The binder covered an exposed strand edge of a polyketide cyclase, together with a neighbouring helix and nearby loops. It was a 63-residue minibinder whose fourth strand paired with that edge. All structures and binding outcomes described here came from computational prediction, and none was measured experimentally.

Target sequence: MAKQHMEVDTFQETRDQERIIAEGLWAIRPQDRAWDSITYVRNETGGVSSSIAKIYRGGEMKRAGAADEVHFAADKLREVMYQPGKGAWLSMTLTVAPAGDGWETTYNYTKKPVWELGEPSANAYAQELYVFPRDGEHIPDWFKEELKDATWQPPKD

Starting binder sequence: MKRRRVIVKVELDPDERAAVIERDGRIYLRIENDEGATWLVDLEKITGSRPAKILEVEIIEED

Computed backbone of the complex, before any changes:
Amino acid sequence: MAKQHMEVDTFQETRDQERIIAEGLWAIRPQDRAWDSITYVRNETGGVSSSIAKIYRGGEMKRAGAADEVHFAADKLREVMYQPGKGAWLSMTLTVAPAGDGWETTYNYTKKPVWELGEPSANAYAQELYVFPRDGEHIPDWFKEELKDATWQPPKD
Amino acid sequence: MKRRRVIVKVELDPDERAAVIERDGRIYLRIENDEGATWLVDLEKITGSRPAKILEVEIIEED
Repeated sequence: MAKQHMEVDTFQETRDQERIIAEGLWAIRPQDRAWDSITYVRNETGGVSSSIAKIYRGGEMKRAGAADEVHFAADKLREVMYQPGKGAWLSMTLTVAPAGDGWETTYNYTKKPVWELGEPSANAYAQELYVFPRDGEHIPDWFKEELKDATWQPPKD
Repeated sequence: MKRRRVIVKVELDPDERAAVIERDGRIYLRIENDEGATWLVDLEKITGSRPAKILEVEIIEED
């Protein structure tokens, strides 16, 4: 009962938050021109996130900002999608297109995020494991290497 | 029991703007540049406790 209920609630909550992101991307679409797609790119580790929307049109890309509600929905997704022992995703994308009636997502749990907007310190990775713990077998080697350089300590008591 | 204060320092590029925002009882530092790229720093996740109030926000320009 609890397991089945939790799985259904998690799926619905994931789709609800993804919908908020998708609607936010739709809201920033070019109004007076055709466009190909808009992709939200987000990296998050510990308490630090970076996000950008990318509007694709005619083989070109233009960066844009999404409303704060999009960023908060993405933050909520990490909590909803957290898998005890296995962690939360470290990066995601969500793409909308004018021809589709939905959206496409990717979630990265294991590869080091590509921080095109600037990398956080190694302390962010230590904070990540405090907030979203992982069993050792689910902590990738690059992640373990970052932890060696971290100086952050969890709050006492 | 002693009072604790948290000081958050960030370095802003010339095209970046910082704000402190509250959402659902959490306090964030938001940094946004002219292209709309947005950093959010969740102060509760960094400190392990929810700050009770904001005491001061100051922008300092340096040589």

At the start, binder Thr38, Leu40 and Asp42 made backbone hydrogen bonds to target Ser51, Ser49 and Gly47, respectively. Binder Ile21, Arg23 and Tyr28 rested against target Phe72. Each mutant was built on the running best, initially the starting design, and compared with it. Edits always refer to binder positions.

The first mutant, Ile21 to Val, Arg26 to Tyr and Glu35 to Met, was predicted to bind more weakly. Val21 still touched target Phe72, but the strand 3 residue Tyr26 lost the salt bridge to target Glu79, and the loop residue Met35 met target Arg63 without pairing charges. Losing these attractions may have outweighed the retained packing.

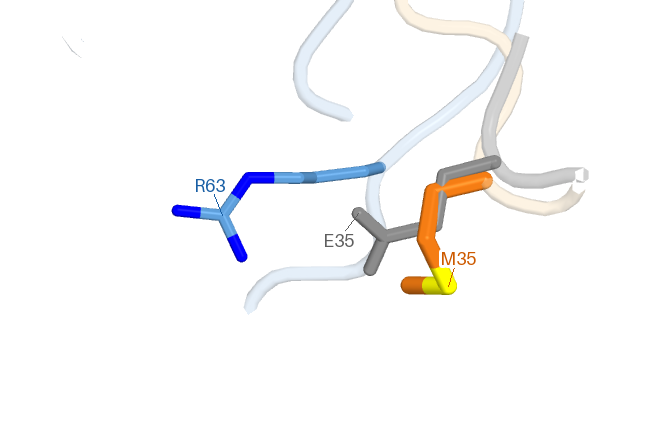
Glu35 to Met beside target Arg63, with the old side chain gray, the new one orange and target residues blue. In every panel, a dashed line is a polar contact in that particular model; only those that persist from model to model count as bonds in the text.

With Glu35 to Arg and Ala37 to Leu, predicted binding was weaker. A salt bridge to target Arg63 gave way to two nearby positive charges, a plausible penalty. On strand 4, Leu37 reached target Ile52 and Leu117, as alanine already had.

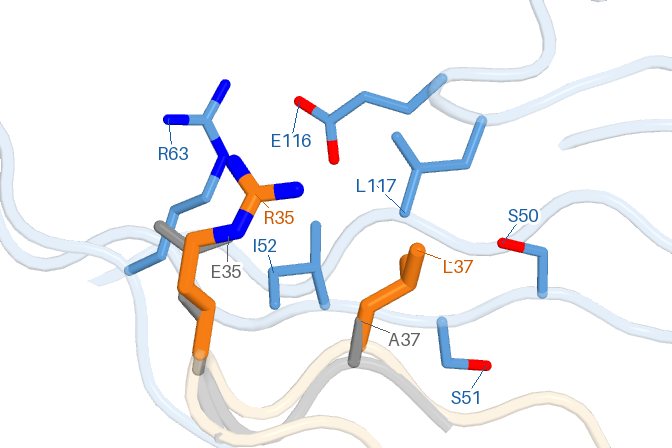
Glu35 to Arg and Ala37 to Leu, with target Ile52, Arg63 and Leu117.

Combining Glu35 to Arg with Ala37 to Met was expected to hurt. Arg35 lay against target Arg63 with no salt bridge, while Met37 traded target Leu117 for Ser51. The missing charge pair was again a possible cause.

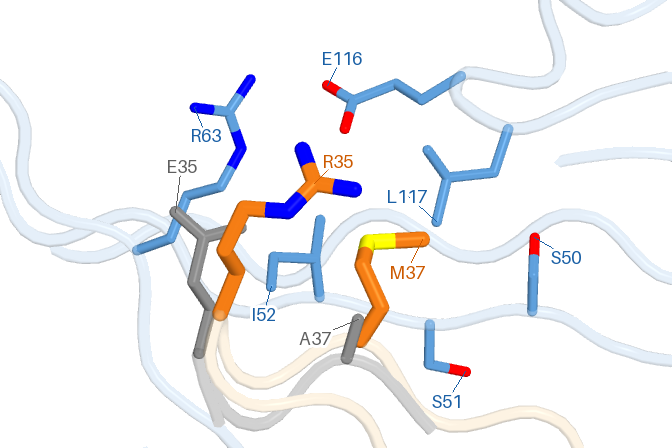
Ala37 to Met and Glu35 to Arg, with target Ser51, Ile52, Arg63 and Leu117.

The mutant carrying Leu40 to Val and Lys45 to Glu was expected to be a weaker binder. Val40 kept the strand pairing but no longer reached target His71. In the following loop, Glu45 hydrogen-bonded to target Trp152 but gave up the lysine's salt bridges to target Glu44 and Asp75, an acidic patch presumably better suited to a positive charge.

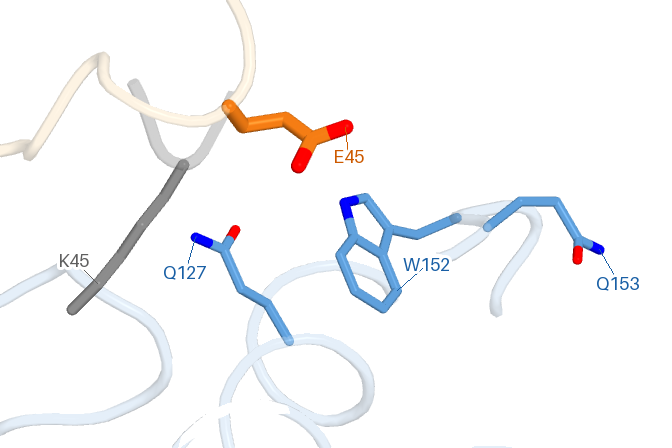
Lys45 to Glu near target Gln127, Trp152 and Gln153, with the old binder laid onto the new pose.

Arg30 to Glu, Trp39 to Tyr and Asp42 to Glu together weakened predicted binding. On strand 3, Glu30 replaced a salt bridge to target Asp68 with a like-charge approach, and Glu42 stayed near target Asp75. Tyr39 gained contacts, including a hydrogen bond to the backbone of target Gly118, but apparently could not compensate.

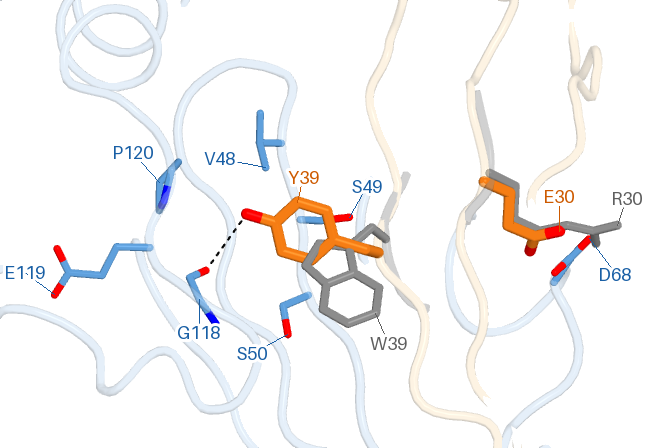
Trp39 to Tyr and Arg30 to Glu, with target Val48, Ser50, Asp68 and Gly118.

Ala19 to Val, Thr38 to Val and Trp39 to Phe left predicted binding about the same, and were not kept. Position 19 had no steady target contact before or after. Val38 preserved the contacts with target Ser51 and His71, and Phe39 those with target Ser50 and Leu117, suggesting that neither the threonine hydroxyl nor the full indole was essential.

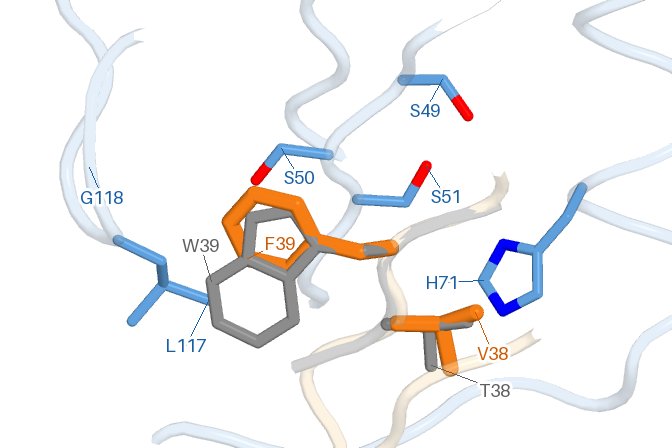
Trp39 to Phe and Thr38 to Val, with target Ser50, Ser51, His71 and Leu117.

After Arg30 to Phe and Glu35 to Pro, predicted binding was far weaker. The original residues had formed salt bridges to target Asp68 and Arg63, and the mutant could not be placed reliably on the target. Removing both charges, or constraining the loop with proline, might have been responsible.

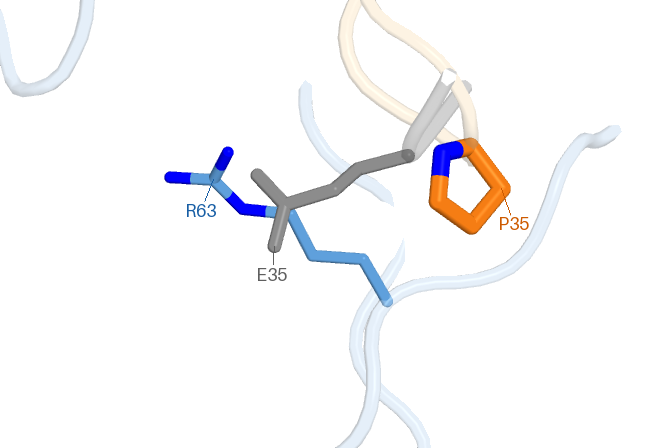
Glu35 to Pro with target Arg63.

The Tyr28 to Val and Gly36 to Thr mutant was expected to be a much weaker binder. Its position on the target was too uncertain to interpret. Tyr28 had leaned on target Phe72, and Gly36 had grazed target Ile52, Ala64 and Gly65, so lost aromatic packing and crowding at the glycine were both possibilities.

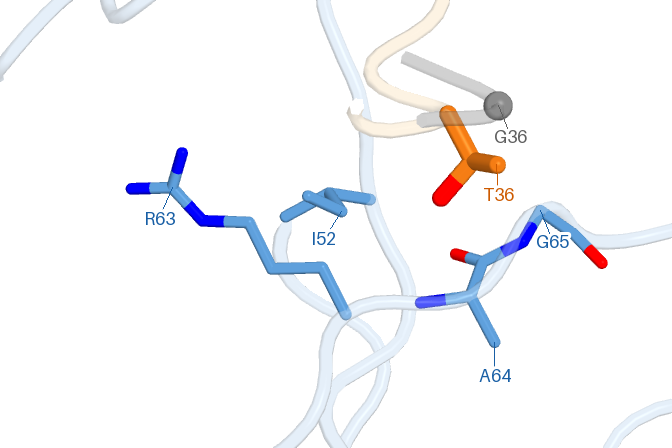
Gly36 to Thr with target Ile52, Arg63, Ala64 and Gly65.

The single edit Thr47 to Asp was expected to help, and this mutant became the running best. The loop threonine had only brushed target Pro155, whereas aspartate lay against target Trp152. The backbones of binder Lys45 and Gly48 gained hydrogen bonds to target Gln127 and Asn123. The loop appeared to settle against this polar helix, although binder Arg26 lost its salt bridge.

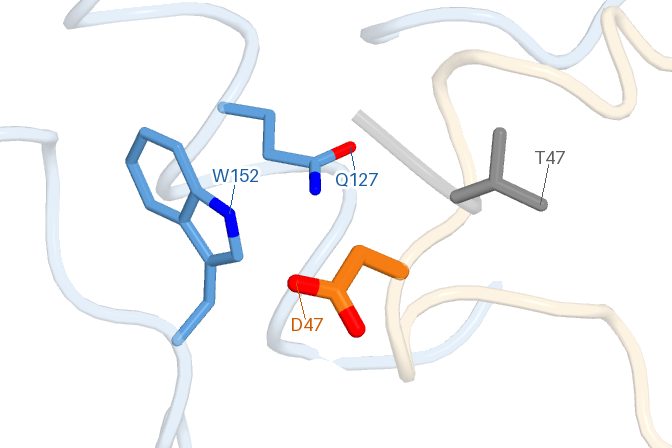
Thr47 to Asp near target Gln127 and Trp152, with the old binder laid onto the new pose.

Adding Ile7 to Glu, Arg23 to His and Trp39 to Leu gave stronger predicted binding, and all three were carried forward. Position 7 remained without steady target contact, and His23 took over the arginine's contact with target Phe72. Leu39 retained only target Leu117 from the tryptophan's broader footprint, while binder Ala37 and Lys53 gained contacts with target Glu116 and Leu117, respectively. The smaller side chain may have let its neighbours approach, but no edit was tested separately.

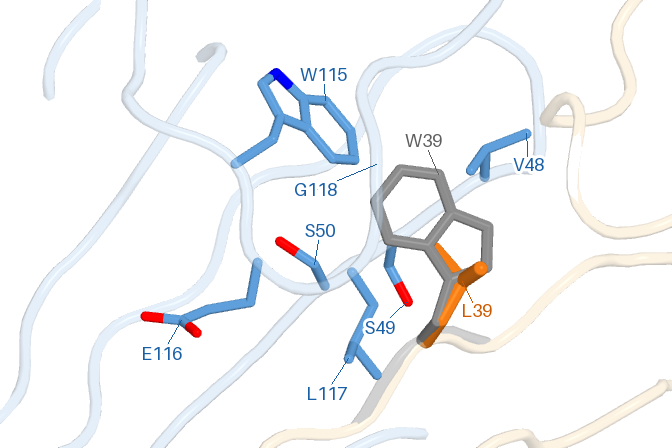
Trp39 to Leu with target Val48, Trp115, Glu116, Leu117 and Gly118.

With Glu16 to Leu and Asp42 to Val, the binder was predicted to bind far more weakly. Position 16 still only skimmed target Leu117, and Val42 kept its pairing with target Gly47. Binder Leu40 lost its contact with target Phe72 and a hydrogen bond to target Ser49, but these shifts did not readily explain so large a drop.

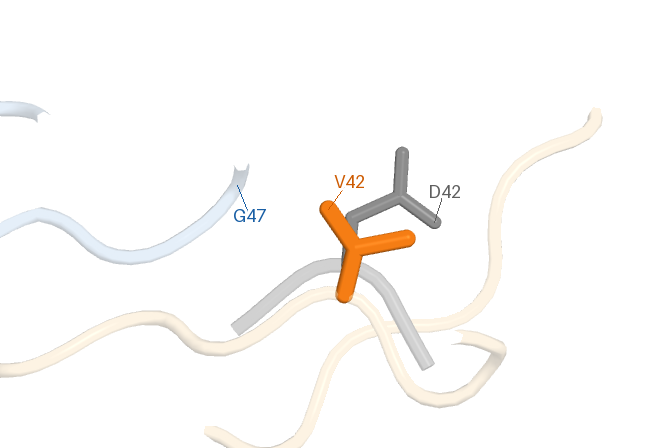
Asp42 to Val with target Gly47.

Leu40 to Ile alone made essentially no difference to predicted binding and was set aside. The branched side chain met target His71 instead of Phe72, and the strand remained paired with target Ser49 despite losing an additional hydrogen bond there.

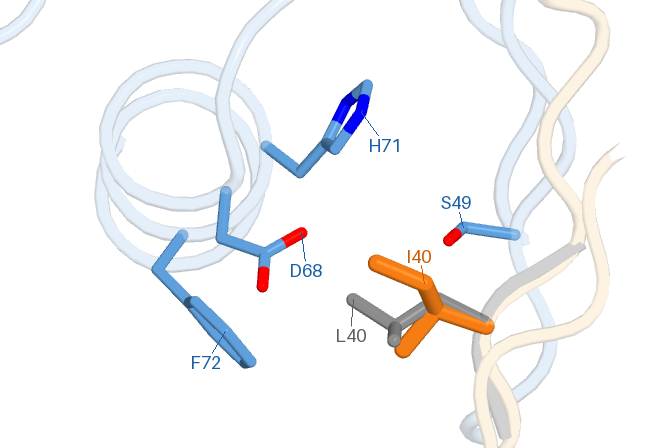
Leu40 to Ile with target Ser49, Asp68, His71 and Phe72.

The mutant combining Leu40 to Ile with Arg50 to Phe was predicted to bind more tightly and became the running best. Ile40 again met target His71, this time retaining the additional bond to target Ser49, and binder Lys45 gained a hydrogen bond to the backbone of target Gly46. Because Ile40 alone had been neutral, the gain pointed to Phe50 or the combination. Arg50 had hardly touched target Ser121 and Phe50 made no steady target contact, so the effect may have come through loop shape.

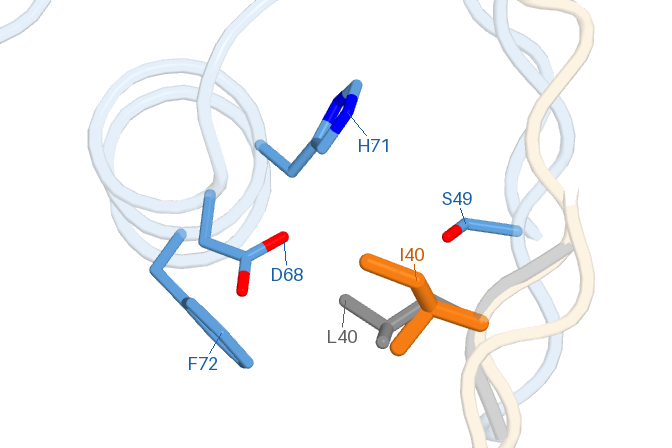
Leu40 to Ile, in the mutant also carrying Phe50, with target Ser49, Asp68, His71 and Phe72.

Ile21 to Arg with Glu32 to Leu was expected to hurt. On strand 2, Arg21 formed a salt bridge to target Asp68 but abandoned target Phe72, while position 32 stayed marginal to target Leu117. The new charge pair may have been a poor exchange for nonpolar cover of the ring.

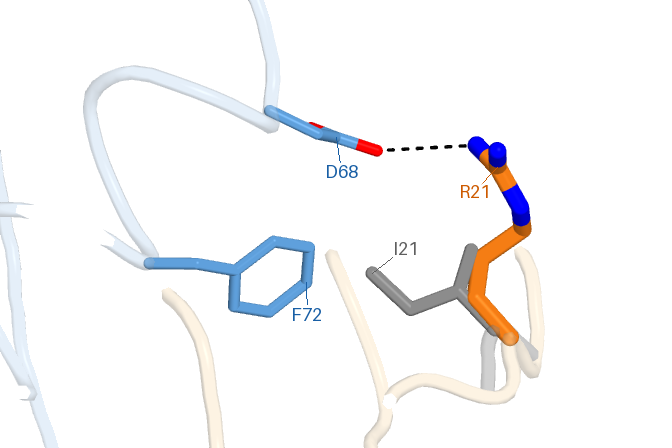
Ile21 to Arg with target Asp68 and Phe72.

Predicted binding was weaker for Thr38 to Gln with Asp47 to Tyr. Gln38 gained a hydrogen bond to the backbone of target Ala66 but left target His71. Tyr47 still touched target Gln127 and Trp152, yet lost the aspartate's contact with target Asn123 and its hydrogen bonds to target Ala124 and Gln127. Either loss could have mattered.

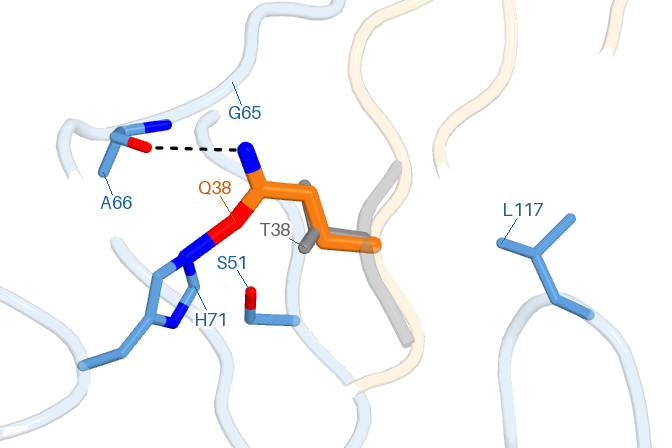
Thr38 to Gln with target Ser51, Ala66 and His71.

Changing the binder's Ser49 to Leu produced what was expected to be a weaker binder. Serine had hydrogen-bonded to target Ser121, whereas leucine did so through its backbone and pressed against target Asn123 and Gln127. Binder Ile40 and Lys45 lost hydrogen bonds, suggesting that nonpolar bulk at this polar site disturbed the fit.

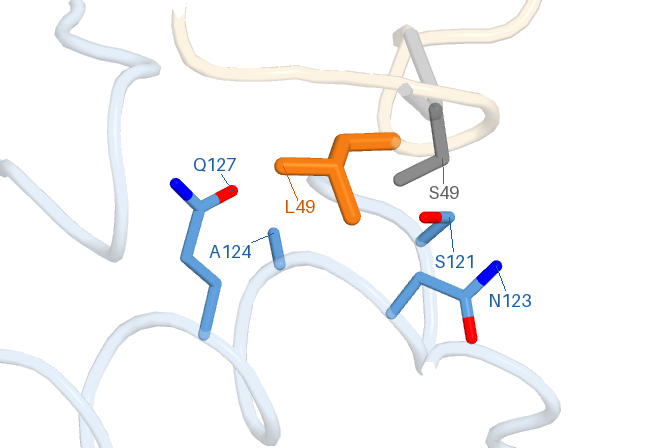
Binder Ser49 to Leu with target Ser121, Asn123, Ala124 and Gln127.

His23 to Trp left predicted binding roughly unchanged and was not retained. The larger ring added target Asp68 and Glu69 to the existing contact with target Phe72, but covering these acidic residues apparently offered no net benefit.

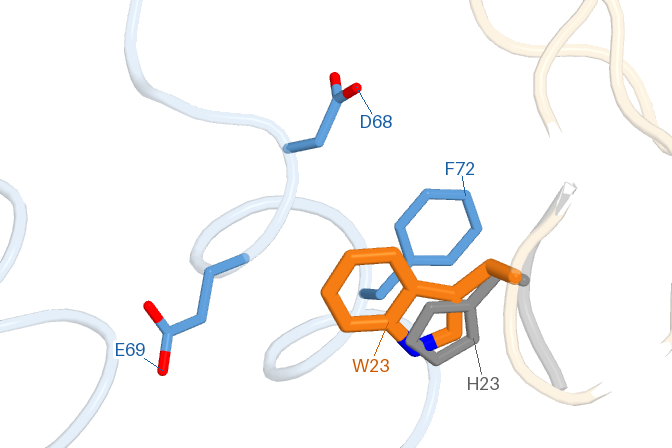
His23 to Trp with target Asp68, Glu69 and Phe72.

The Pro51 to Glu mutant was predicted to bind more weakly. Proline had sat against target Val48, whereas glutamate only brushed target Ser121, and binder Ile46 lost its backbone hydrogen bond to target Gln127. Proline probably supplied both a nonpolar contact and loop rigidity.

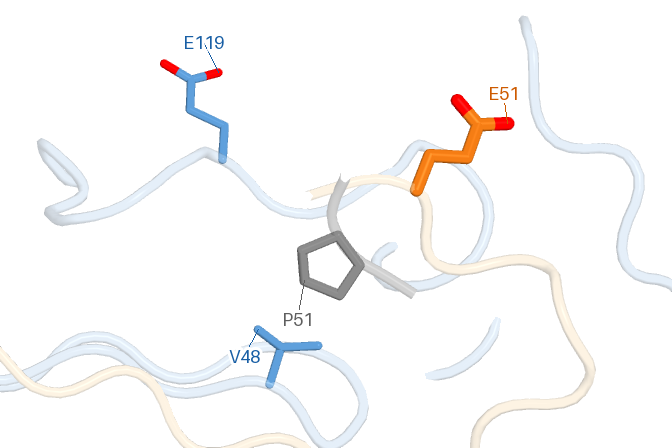
Pro51 to Glu with target Val48 and Glu119.

The best design overall carried Ile7 to Glu, Arg23 to His, Trp39 to Leu, Leu40 to Ile, Thr47 to Asp and Arg50 to Phe. Its modelled interface was confident, and it was expected to be a much stronger binder than the starting design.

Final binder sequence: MKRRRVEVKVELDPDERAAVIEHDGRIYLRIENDEGATLIVDLEKIDGSFPAKILEVEIIEED

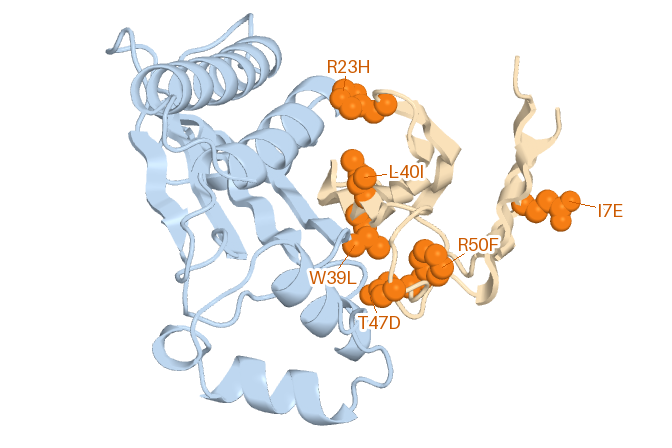
The final complex, with the target pale blue, the binder pale orange and side chains that differ from the start as orange spheres.

Overall, the predictions favored a binder strand paired with target Gly47, Ser49 and Ser51, with Thr or Val at binder position 38 and Leu or Ile at 40 facing the His71 helix, and Leu at 39 against target Leu117. They favored binder Ile21, His or Trp at 23, and Tyr28 over target Phe72, with binder Arg30 and Glu35 complementing target Asp68 and Arg63. In the binder loop, the preferred residues were Asp47 against target Gln127 and Trp152, a small polar Ser49 by target Ser121, Phe50 alongside Ile40, and Pro51 against target Val48. The clearest edits to avoid were Leu at binder position 49 and Glu at 51. Reversing charges at 30, 35 or 45, or replacing Tyr28, Gly36 or Asp42, also appeared unfavorable, although these edits were tested only in combination.